# Side-chain replacements in a minibinder against an Arcanobacterium ribonuclease P protein

The target was the ribonuclease P protein component from Arcanobacterium.

Target sequence: MLPAANRMRKSGEFSQVFRHGKRSGNQFLVVHTLCDGQVNEAGLDEVGFVVDKKIGFVVGKAVGNSVVRHRVTRKLRHILRNYVDDLECDALVIRALSPAAGADFHTLEKALVREFRRLNILQESR

Starting binder sequence: SEAEKQRVALSDADFLIDQFRRNGRSRSAARRDLEEYAEMTRRILGSERAVELFTERGEAYFNQ

This is the structural model for those sequences.
């Protein structure tokens, strides 16, 4: 489960990502990312407070009923928990498309990683 | 700004339409995805005009 400190909750945060961020997508989902540079390289703001990366999810009615939407959202949260420390961004929003409803965990993970690489935000070992 | 919100909405519409063409999405599924995107855009961007432009772009695609 994605830690609460990394969960995007404010609509203003979503708006900033959608207005100023980059995007990349596939048949299952669209990834929006924002690296606006308001935090320093140590993840601290101008006054030295730690600023957590914020990850938001948009899973709406096109995906299915509430049971289906919660299942998809839960899968996405579990995947992102494994990657949050490796993502080089200030904020990330995942929008699920209707085919995500039938996708298993592994399929969604591969779809996300592909877009993280295309956006050049995934820190990888060599 | 309002102009930036409108630009973003139109860019998102074009992006999604391109994704539907590339992935061979059925027209009914693509329409549902566009309608959902428009609704989420309204709630997140807070601009009715941006959503109107998004919707018009999507309808033009489906009317061809």
């Amino acid at each position: 489960m994605l830690p609460a400190a990394n969960r995007m909750r404010k609509s203003g945060e979503f708006s900033q990502v959608f207005r100023h961020g980059k995007r990349s997508g596939n048949q299952f989902l669209v990834v929006h990312t924002l690296c606006d540079g308001q935090v320093n390289e140590a993840g601290l703001d101008e006054v030295g407070f730690v600023v957590d990366k914020k990850i938001g999810f948009v899973v709406g009615k096109a995906v299915g009923n509430s049971v289906v939407r919660h299942r998809v959202t839960r899968k996405l949260r579990h995947i992102l928990r494994n990657y949050v420390d490796d993502l080089e961004c200030d904020a990330l929003v995942i929008r699920a498309l209707s085919p995500a409803a039938g996708a298993d965990f592994h399929t969604l993970e591969k779809a996300l990683v592909r877009e993280f690489r295309r956006l050049n935000i995934l820190q990888e070992s060599r | 700004s309002e102009a930036e919100k409108q630009r973003v909405a139109l860019s998102d519409a074009d992006f999604l339409i391109d994704q539907f063409r590339r992935n061979g999405r059925s027209r009914s599924a693509a329409r549902r995805d566009l309608e959902e995107y428009a609704e989420m855009t309204r709630r997140i961007l807070g601009s009715e005009r941006a959503v109107e432009l998004f919707t018009e772009r999507g309808e033009a695609y489906f009317n061809q």

All structures were computed, so every effect on binding is a prediction rather than a measurement.

(1) With the starting binder as the baseline, the first candidate had asparagine in place of Asp33 and phenylalanine in place of Leu45. Asp33 had contacted target Leu97 and hydrogen-bonded to the backbone and side chain of target Ser98; Leu45 had touched target Arg19. The candidate looked like a worse binder in the prediction. It could not be placed reliably on the target, and the two effects were inseparable.

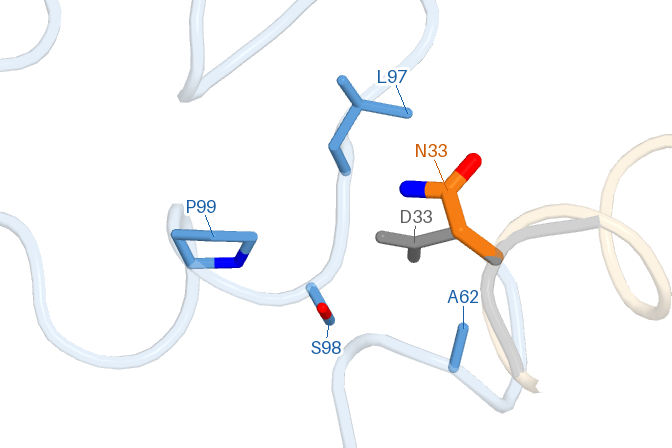
Asparagine (orange) in place of binder Asp33 (gray), overlaid on the earlier pose, with target Leu97 and Ser98 (blue). The close-ups each come from a single predicted structure, whose polar contacts are dashed; the text follows the consensus of the predictions, so the two can differ.

(2) Valine was put in place of Asp33, the partner of target Ser98. After this replacement, predicted affinity was lower. No dependable pose emerged, but valine's side chain cannot accept hydrogen bonds, which probably contributed.

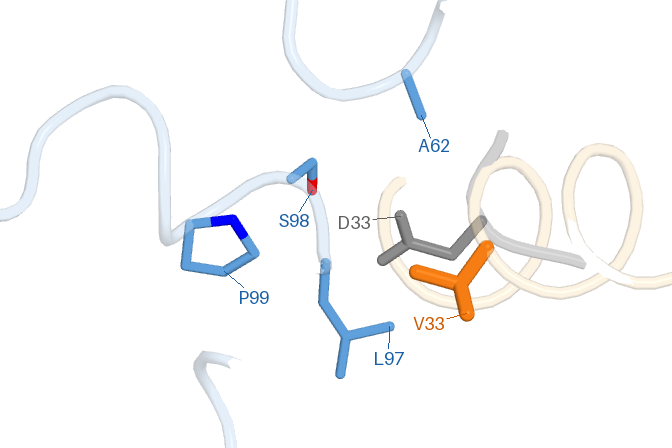
Valine in place of binder Asp33, with target Leu97 and Ser98.

(3) Serine stood in place of Arg25, a loop residue that had hydrogen-bonded to the backbone of target Gln27 and touched target Pro99. Given this replacement, the candidate was expected to surpass the baseline in binding, and it became the new baseline. Ser25 made no lasting target contact, so the contacts did not explain the gain.

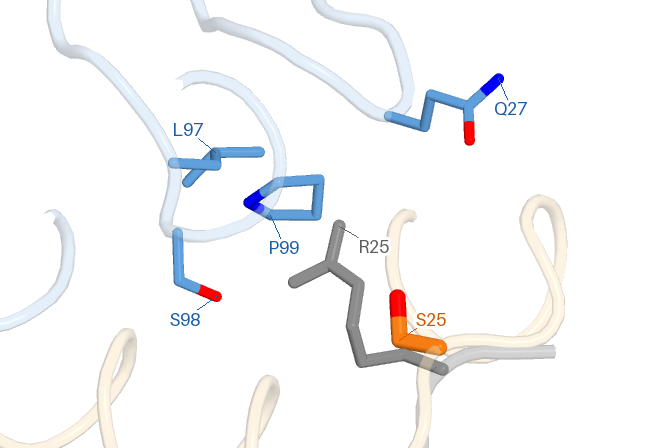
Serine in place of binder Arg25, with target Gln27 and Pro99.

(4) Phenylalanine was put in place of Met40, which had rested against target Val58 from the binder's second helix. The replacement was predicted to leave the binder less able to bind. Its placement was uncertain; a rigid ring may fit against this target strand less easily than flexible methionine.

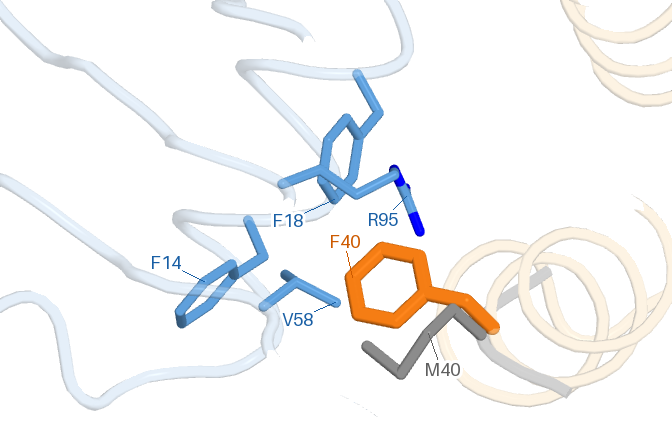
Phenylalanine in place of binder Met40, with target Phe18 and Val58.

(5) This candidate had leucine in place of Phe15, a first-helix residue that had lain across target strand residues Arg23, Ser24 and Val30. Predicted binding went down sharply. No reliable complex was obtained, perhaps because leucine could not cover the surface that the flat ring had.

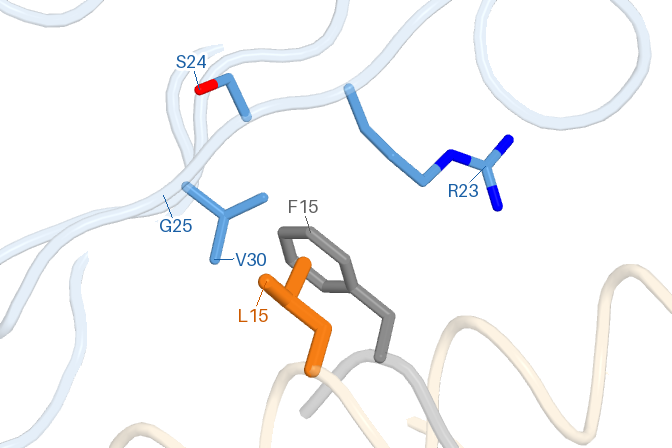
Leucine in place of binder Phe15, with target Arg23, Ser24 and Val30.

(6) Isoleucine stood in place of Glu4, which had formed a salt bridge from the first helix to target Arg19. The replacement weakened computed affinity. The pose was unresolved, but loss of the charge pair was a plausible cause.

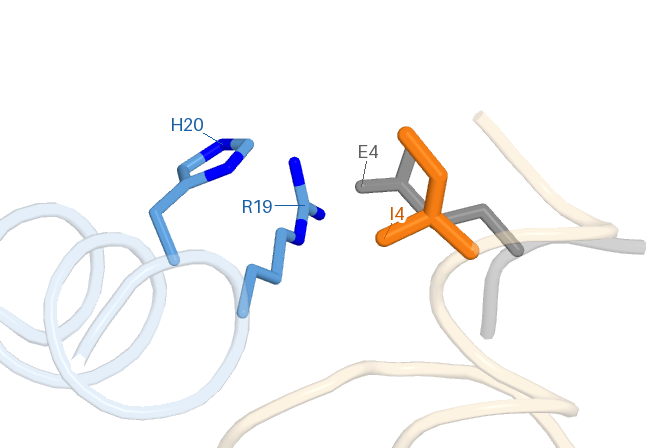
Isoleucine in place of binder Glu4, with target Arg19 and His20.

(7) This candidate combined tyrosine in place of Glu4, serine in place of Phe15, histidine in place of Arg32 and alanine in place of Ile44. On the target, Glu4 had paired with Arg19, Phe15 had covered the Val30 patch, Arg32 had touched Ala62, and Ile44 had met Phe14, Ser15 and Phe18. As modelled, it looked like a far worse binder than the baseline. It had no trustworthy pose; losing Phe15 probably mattered, given candidate 5, although no replacement was isolated here.

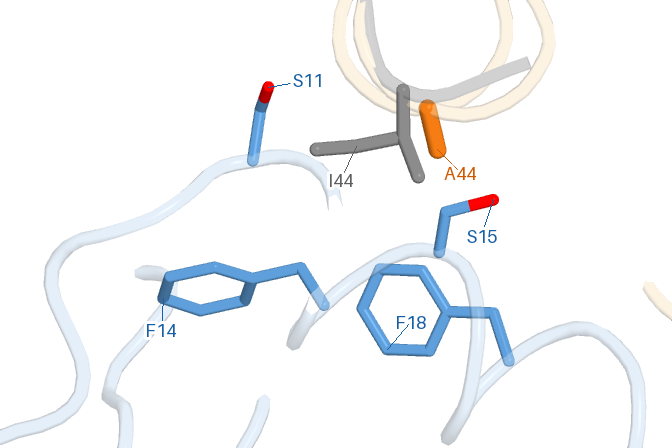
Alanine in place of binder Ile44, overlaid on the earlier pose, with target Phe14, Ser15 and Phe18.

(8) Glutamate was put in place of Asn23, which had touched target loop residue Gln27 from the first helix. After this replacement, predicted affinity was much lower. The binder could not be positioned with confidence; a longer, charged side chain may be poorly accommodated beside that loop.

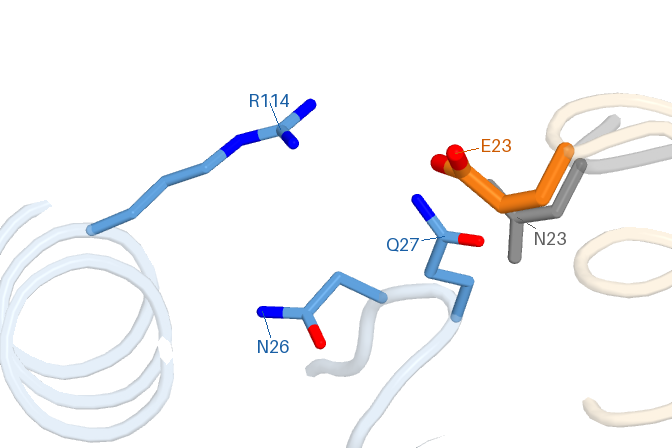
Glutamate in place of binder Asn23, with target Asn26 and Gln27.

(9) Histidine stood in place of Asp33, the second-helix residue hydrogen-bonded to target Ser98. Given this replacement, the candidate was expected to fall far short of the baseline in binding. No clear pose resulted. Together with candidate 2, this suggested a preference for a small carboxylate, which suits the backbone amide at the start of a target helix.

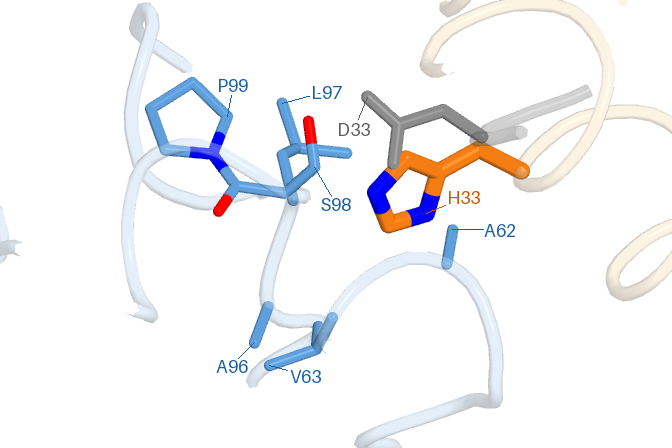
Histidine in place of binder Asp33, with target Leu97, Ser98 and Pro99.

(10) Aspartate was put in place of Glu36, a second-helix residue that had touched target Gly60 and Ala62 and hydrogen-bonded to the backbone of target Lys61. The replacement was predicted to leave the binder better able to bind, and was carried forward. Asp36 kept the same contacts, and its shorter side chain may have lost less freedom in making them.

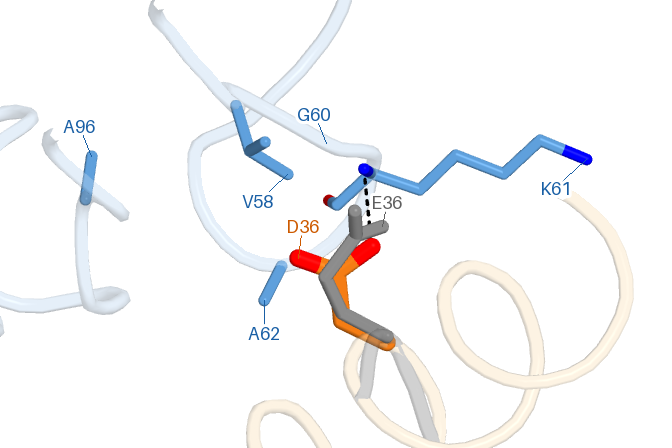
Aspartate in place of binder Glu36, with target Gly60, Lys61 and Ala62.

(11) This candidate had tryptophan in place of Asp12, which had formed salt bridges from the first helix to target Arg23 and Arg95. Computed binding went down. Trp12 lay against target Phe18 and hydrogen-bonded to its backbone. Binder Asp36 gained a backbone hydrogen bond to target Arg95 and binder Met40 reached target Phe18, while binder Ile44 lost target Phe14. The new contacts apparently did not make up for the salt bridges.

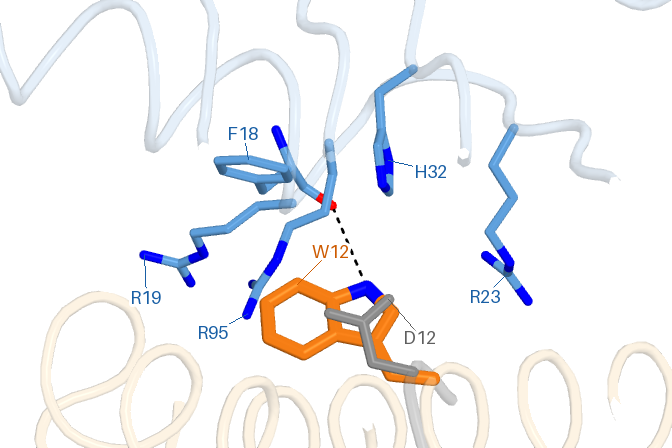
Tryptophan in place of binder Asp12, with target Phe18, Arg23 and Arg95.

(12) Isoleucine stood in place of Arg32, which had leaned on target Ala62 from the second helix. The replacement greatly weakened predicted affinity. No reliable pose was found; branching close to the backbone may have strained the helix or crowded the interface.

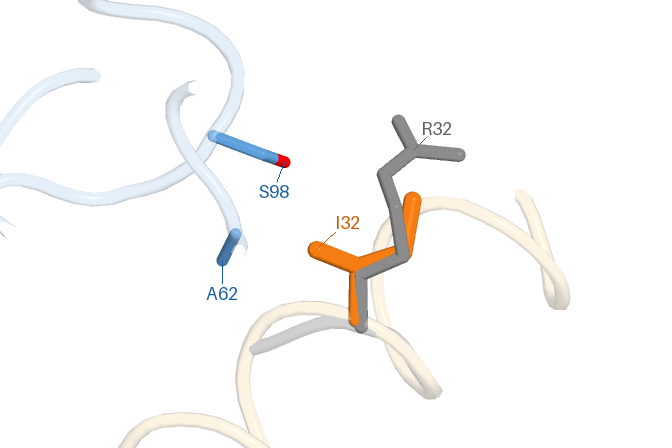
Isoleucine in place of binder Arg32, overlaid on the earlier pose, with target Ala62 and Ser98.

(13) Tyrosine in place of Phe15 was combined with phenylalanine in place of Leu16. Phe15 had covered target Arg23, Ser24 and Val30, whereas Leu16 had only grazed target Leu97. In the prediction, the candidate looked like a much worse binder. Its pose was uncertain, and the added hydroxyl, the bulkier neighbour or both could have been responsible.

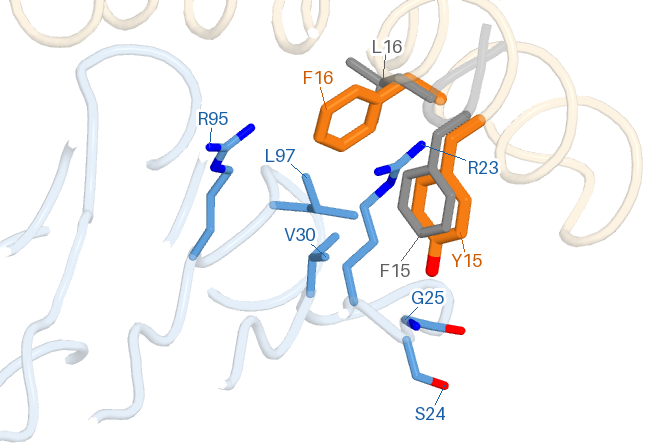
Tyrosine and phenylalanine in place of binder Phe15 and Leu16, with target Arg23, Val30 and Leu97.

(14) Tyrosine alone was put in place of Glu4, the salt-bridge partner of target Arg19. After this replacement, computed affinity was lower. Tyr4 touched target Arg19 and His20, hydrogen-bonding to His20 and the Arg19 backbone, while binder Leu45 lost its contact with Arg19. As in candidate 6, the charge pair seemed more useful than a neutral side chain.

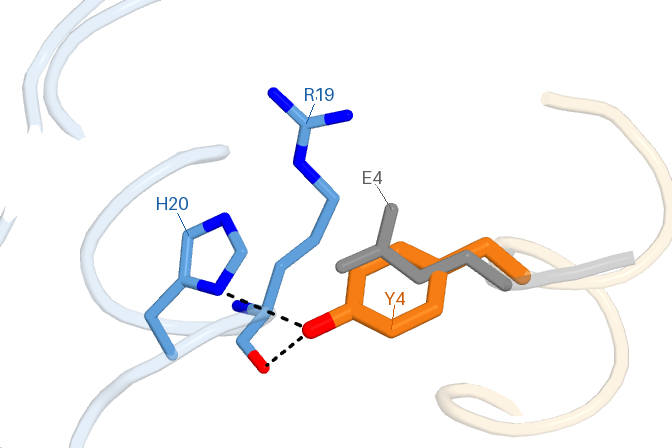
Tyrosine in place of binder Glu4, with target Arg19 and His20.

(15) Tryptophan stood in place of Tyr37, which had rested on target Arg95 from the second helix. Given this replacement, the candidate was expected to bind better than the baseline, which it succeeded. Trp37 kept that contact and reached target Val30 and Leu97, so the larger ring probably buried more nonpolar surface. Binder Asn23 and Asp36 gained hydrogen bonds to the backbones of target Asn26 and Ala62, respectively, and binder Met40 met target Phe18.

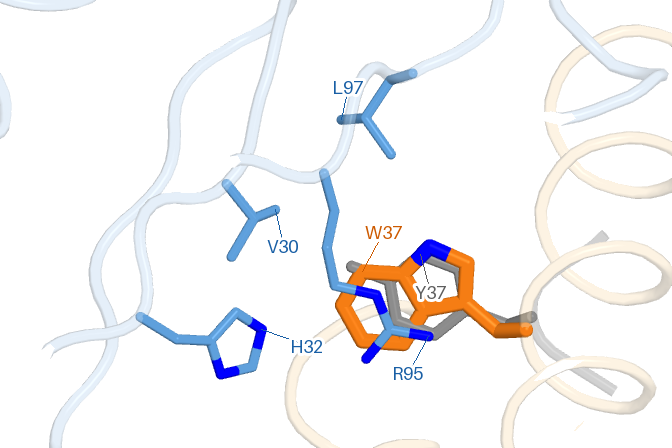
Tryptophan in place of binder Tyr37, with target Val30, Arg95 and Leu97.

(16) This candidate had threonine in place of Ser11, proline in place of Asp12, valine in place of Ala29 and serine in place of Asp36. On the target, binder Ser11 had hydrogen-bonded to Arg23, Asp12 had paired with Arg23 and Arg95, Ala29 had brushed Ser98, and Asp36 had hydrogen-bonded to the backbone of Lys61 and Ala62. The combination was predicted to leave the binder far less able to bind. No dependable complex emerged. Proline may have disrupted the first helix as well as removing salt bridges, but its share was unknown.

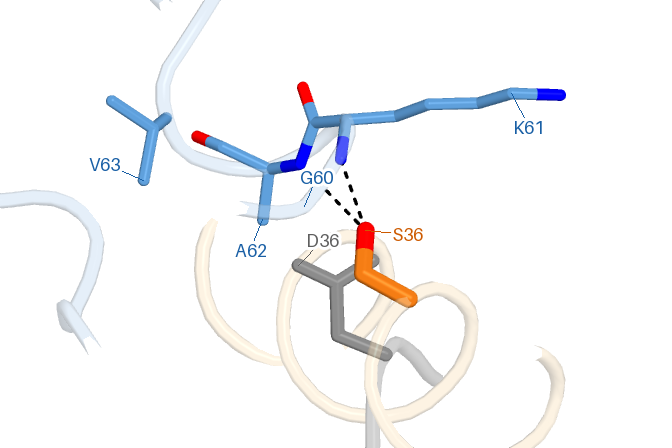
Serine in place of binder Asp36, with target Gly60, Lys61 and Ala62.

(17) Isoleucine in place of Gln19 accompanied phenylalanine in place of Ser25. Gln19, in the first helix, had touched target Gly25; binder Ser25 had lacked a stable partner. Predicted binding went up, and both replacements were kept. Ile19 contacted target Gly25 and Leu97, and Phe25 lay against target Gln27 and Pro99. Together, their nonpolar packing presumably outweighed the lost interactions of binder Val8, Asp12 and Asn23 with target Arg19, Arg95 and Asn26, respectively.

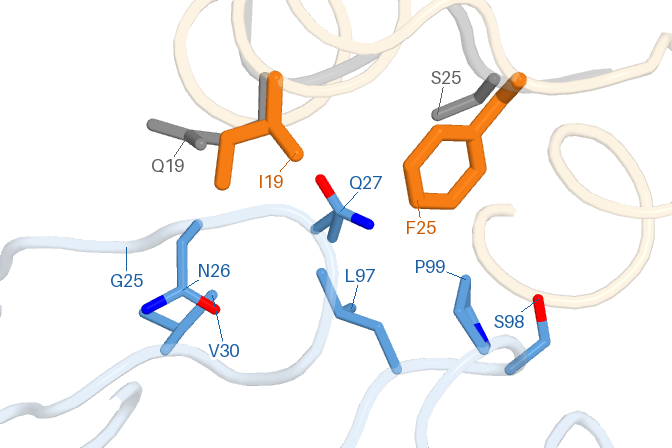
Isoleucine and phenylalanine in place of binder Gln19 and Ser25, with target Gly25, Gln27, Leu97 and Pro99.

(18) This candidate had leucine in place of Val8, alanine in place of Arg32, proline in place of Leu45 and leucine in place of Phe62. Val8 had grazed target Arg19, loop residue Leu45 had rested on it, Arg32 had touched target Ala62, and third-helix Phe62 had made no lasting target contact. The set improved computed affinity and entered the baseline. Leu8 brushed target Phe18, Arg19 and Arg23, Ala32 still touched target Ala62, and Pro45 and Leu62 had no stable target partners. Binder Trp37 exchanged target Leu97 for His32, and binder Ile44 lost target Phe14 and Phe18. These contacts did not explain the gain.

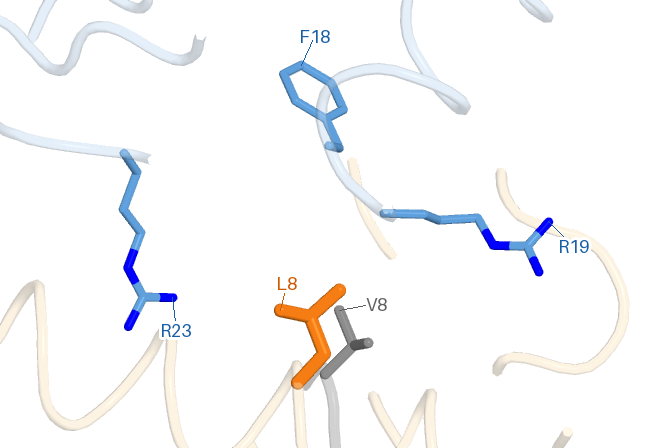
Leucine in place of binder Val8, with target Phe18, Arg19 and Arg23.

(19) Asparagine in place of Leu8 was combined with glutamate in place of Trp37. Leu8 had lightly touched target Phe18, Arg19 and Arg23, and Trp37 had covered target Val30, His32 and Arg95. As modelled, the candidate looked like neither a better nor a worse binder, and the baseline stayed. Asn8 made no lasting target contact, while Glu37 lay against target Arg95 and formed a salt bridge with it, possibly offsetting the lost ring.

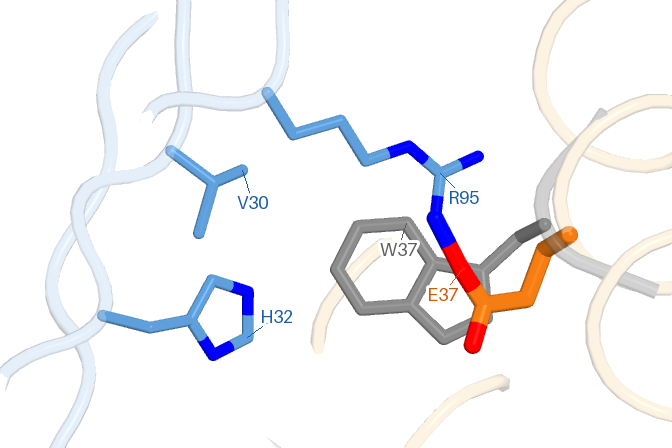
Glutamate in place of binder Trp37, with target Val30, His32 and Arg95.

Candidate 18 was the best overall, with a confidently modelled interface and far better predicted binding than the start. It differed from the start in carrying Leu8, Ile19, Phe25, Ala32, Asp36, Trp37, Pro45 and Leu62.

Final binder sequence: SEAEKQRLALSDADFLIDIFRRNGFSRSAARADLEDWAEMTRRIPGSERAVELFTERGEAYLNQ

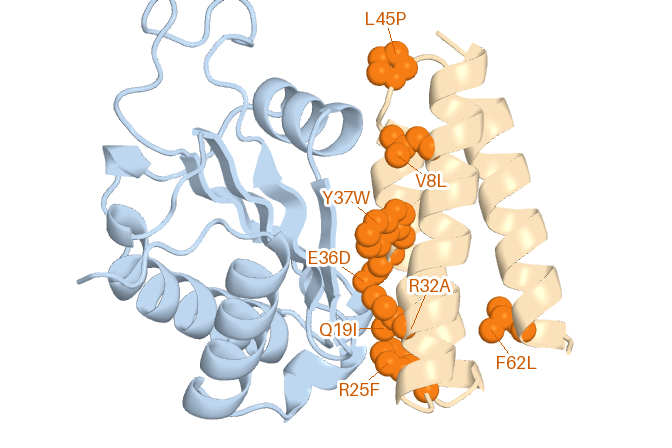
The final complex, with the target pale blue, the binder pale orange and side chains differing from the start as orange spheres.

The predictions favored short acidic side chains at the binder's polar anchors: Asp12 against target Arg23, Asp33 at target Ser98, and Asp36 at the backbone of target Lys61 and Ala62. Binder Ser11 and Asn23 added contacts with target Arg23 and Gln27. Glutamate was also preferred at binder position 4, although its salt bridge was not among the final contacts.

For packing, they favored binder Phe15 over the target strands and flexible Met40 against target Phe18 and Val58. Binder Ile19 and Phe25 were favored as a pair, near target Leu97 and Pro99. Binder position 37, facing target Arg95, preferred tryptophan to tyrosine, with glutamate a possible alternative tested only in combination. Position 32 accepted alanine, also in combination.

The predictions argued against neutral replacements for binder Glu4, Asp12 or Asp33, leucine at position 15, glutamate at 23, isoleucine at 32 and phenylalanine at 40. Every candidate that altered Phe15 was predicted to bind far worse.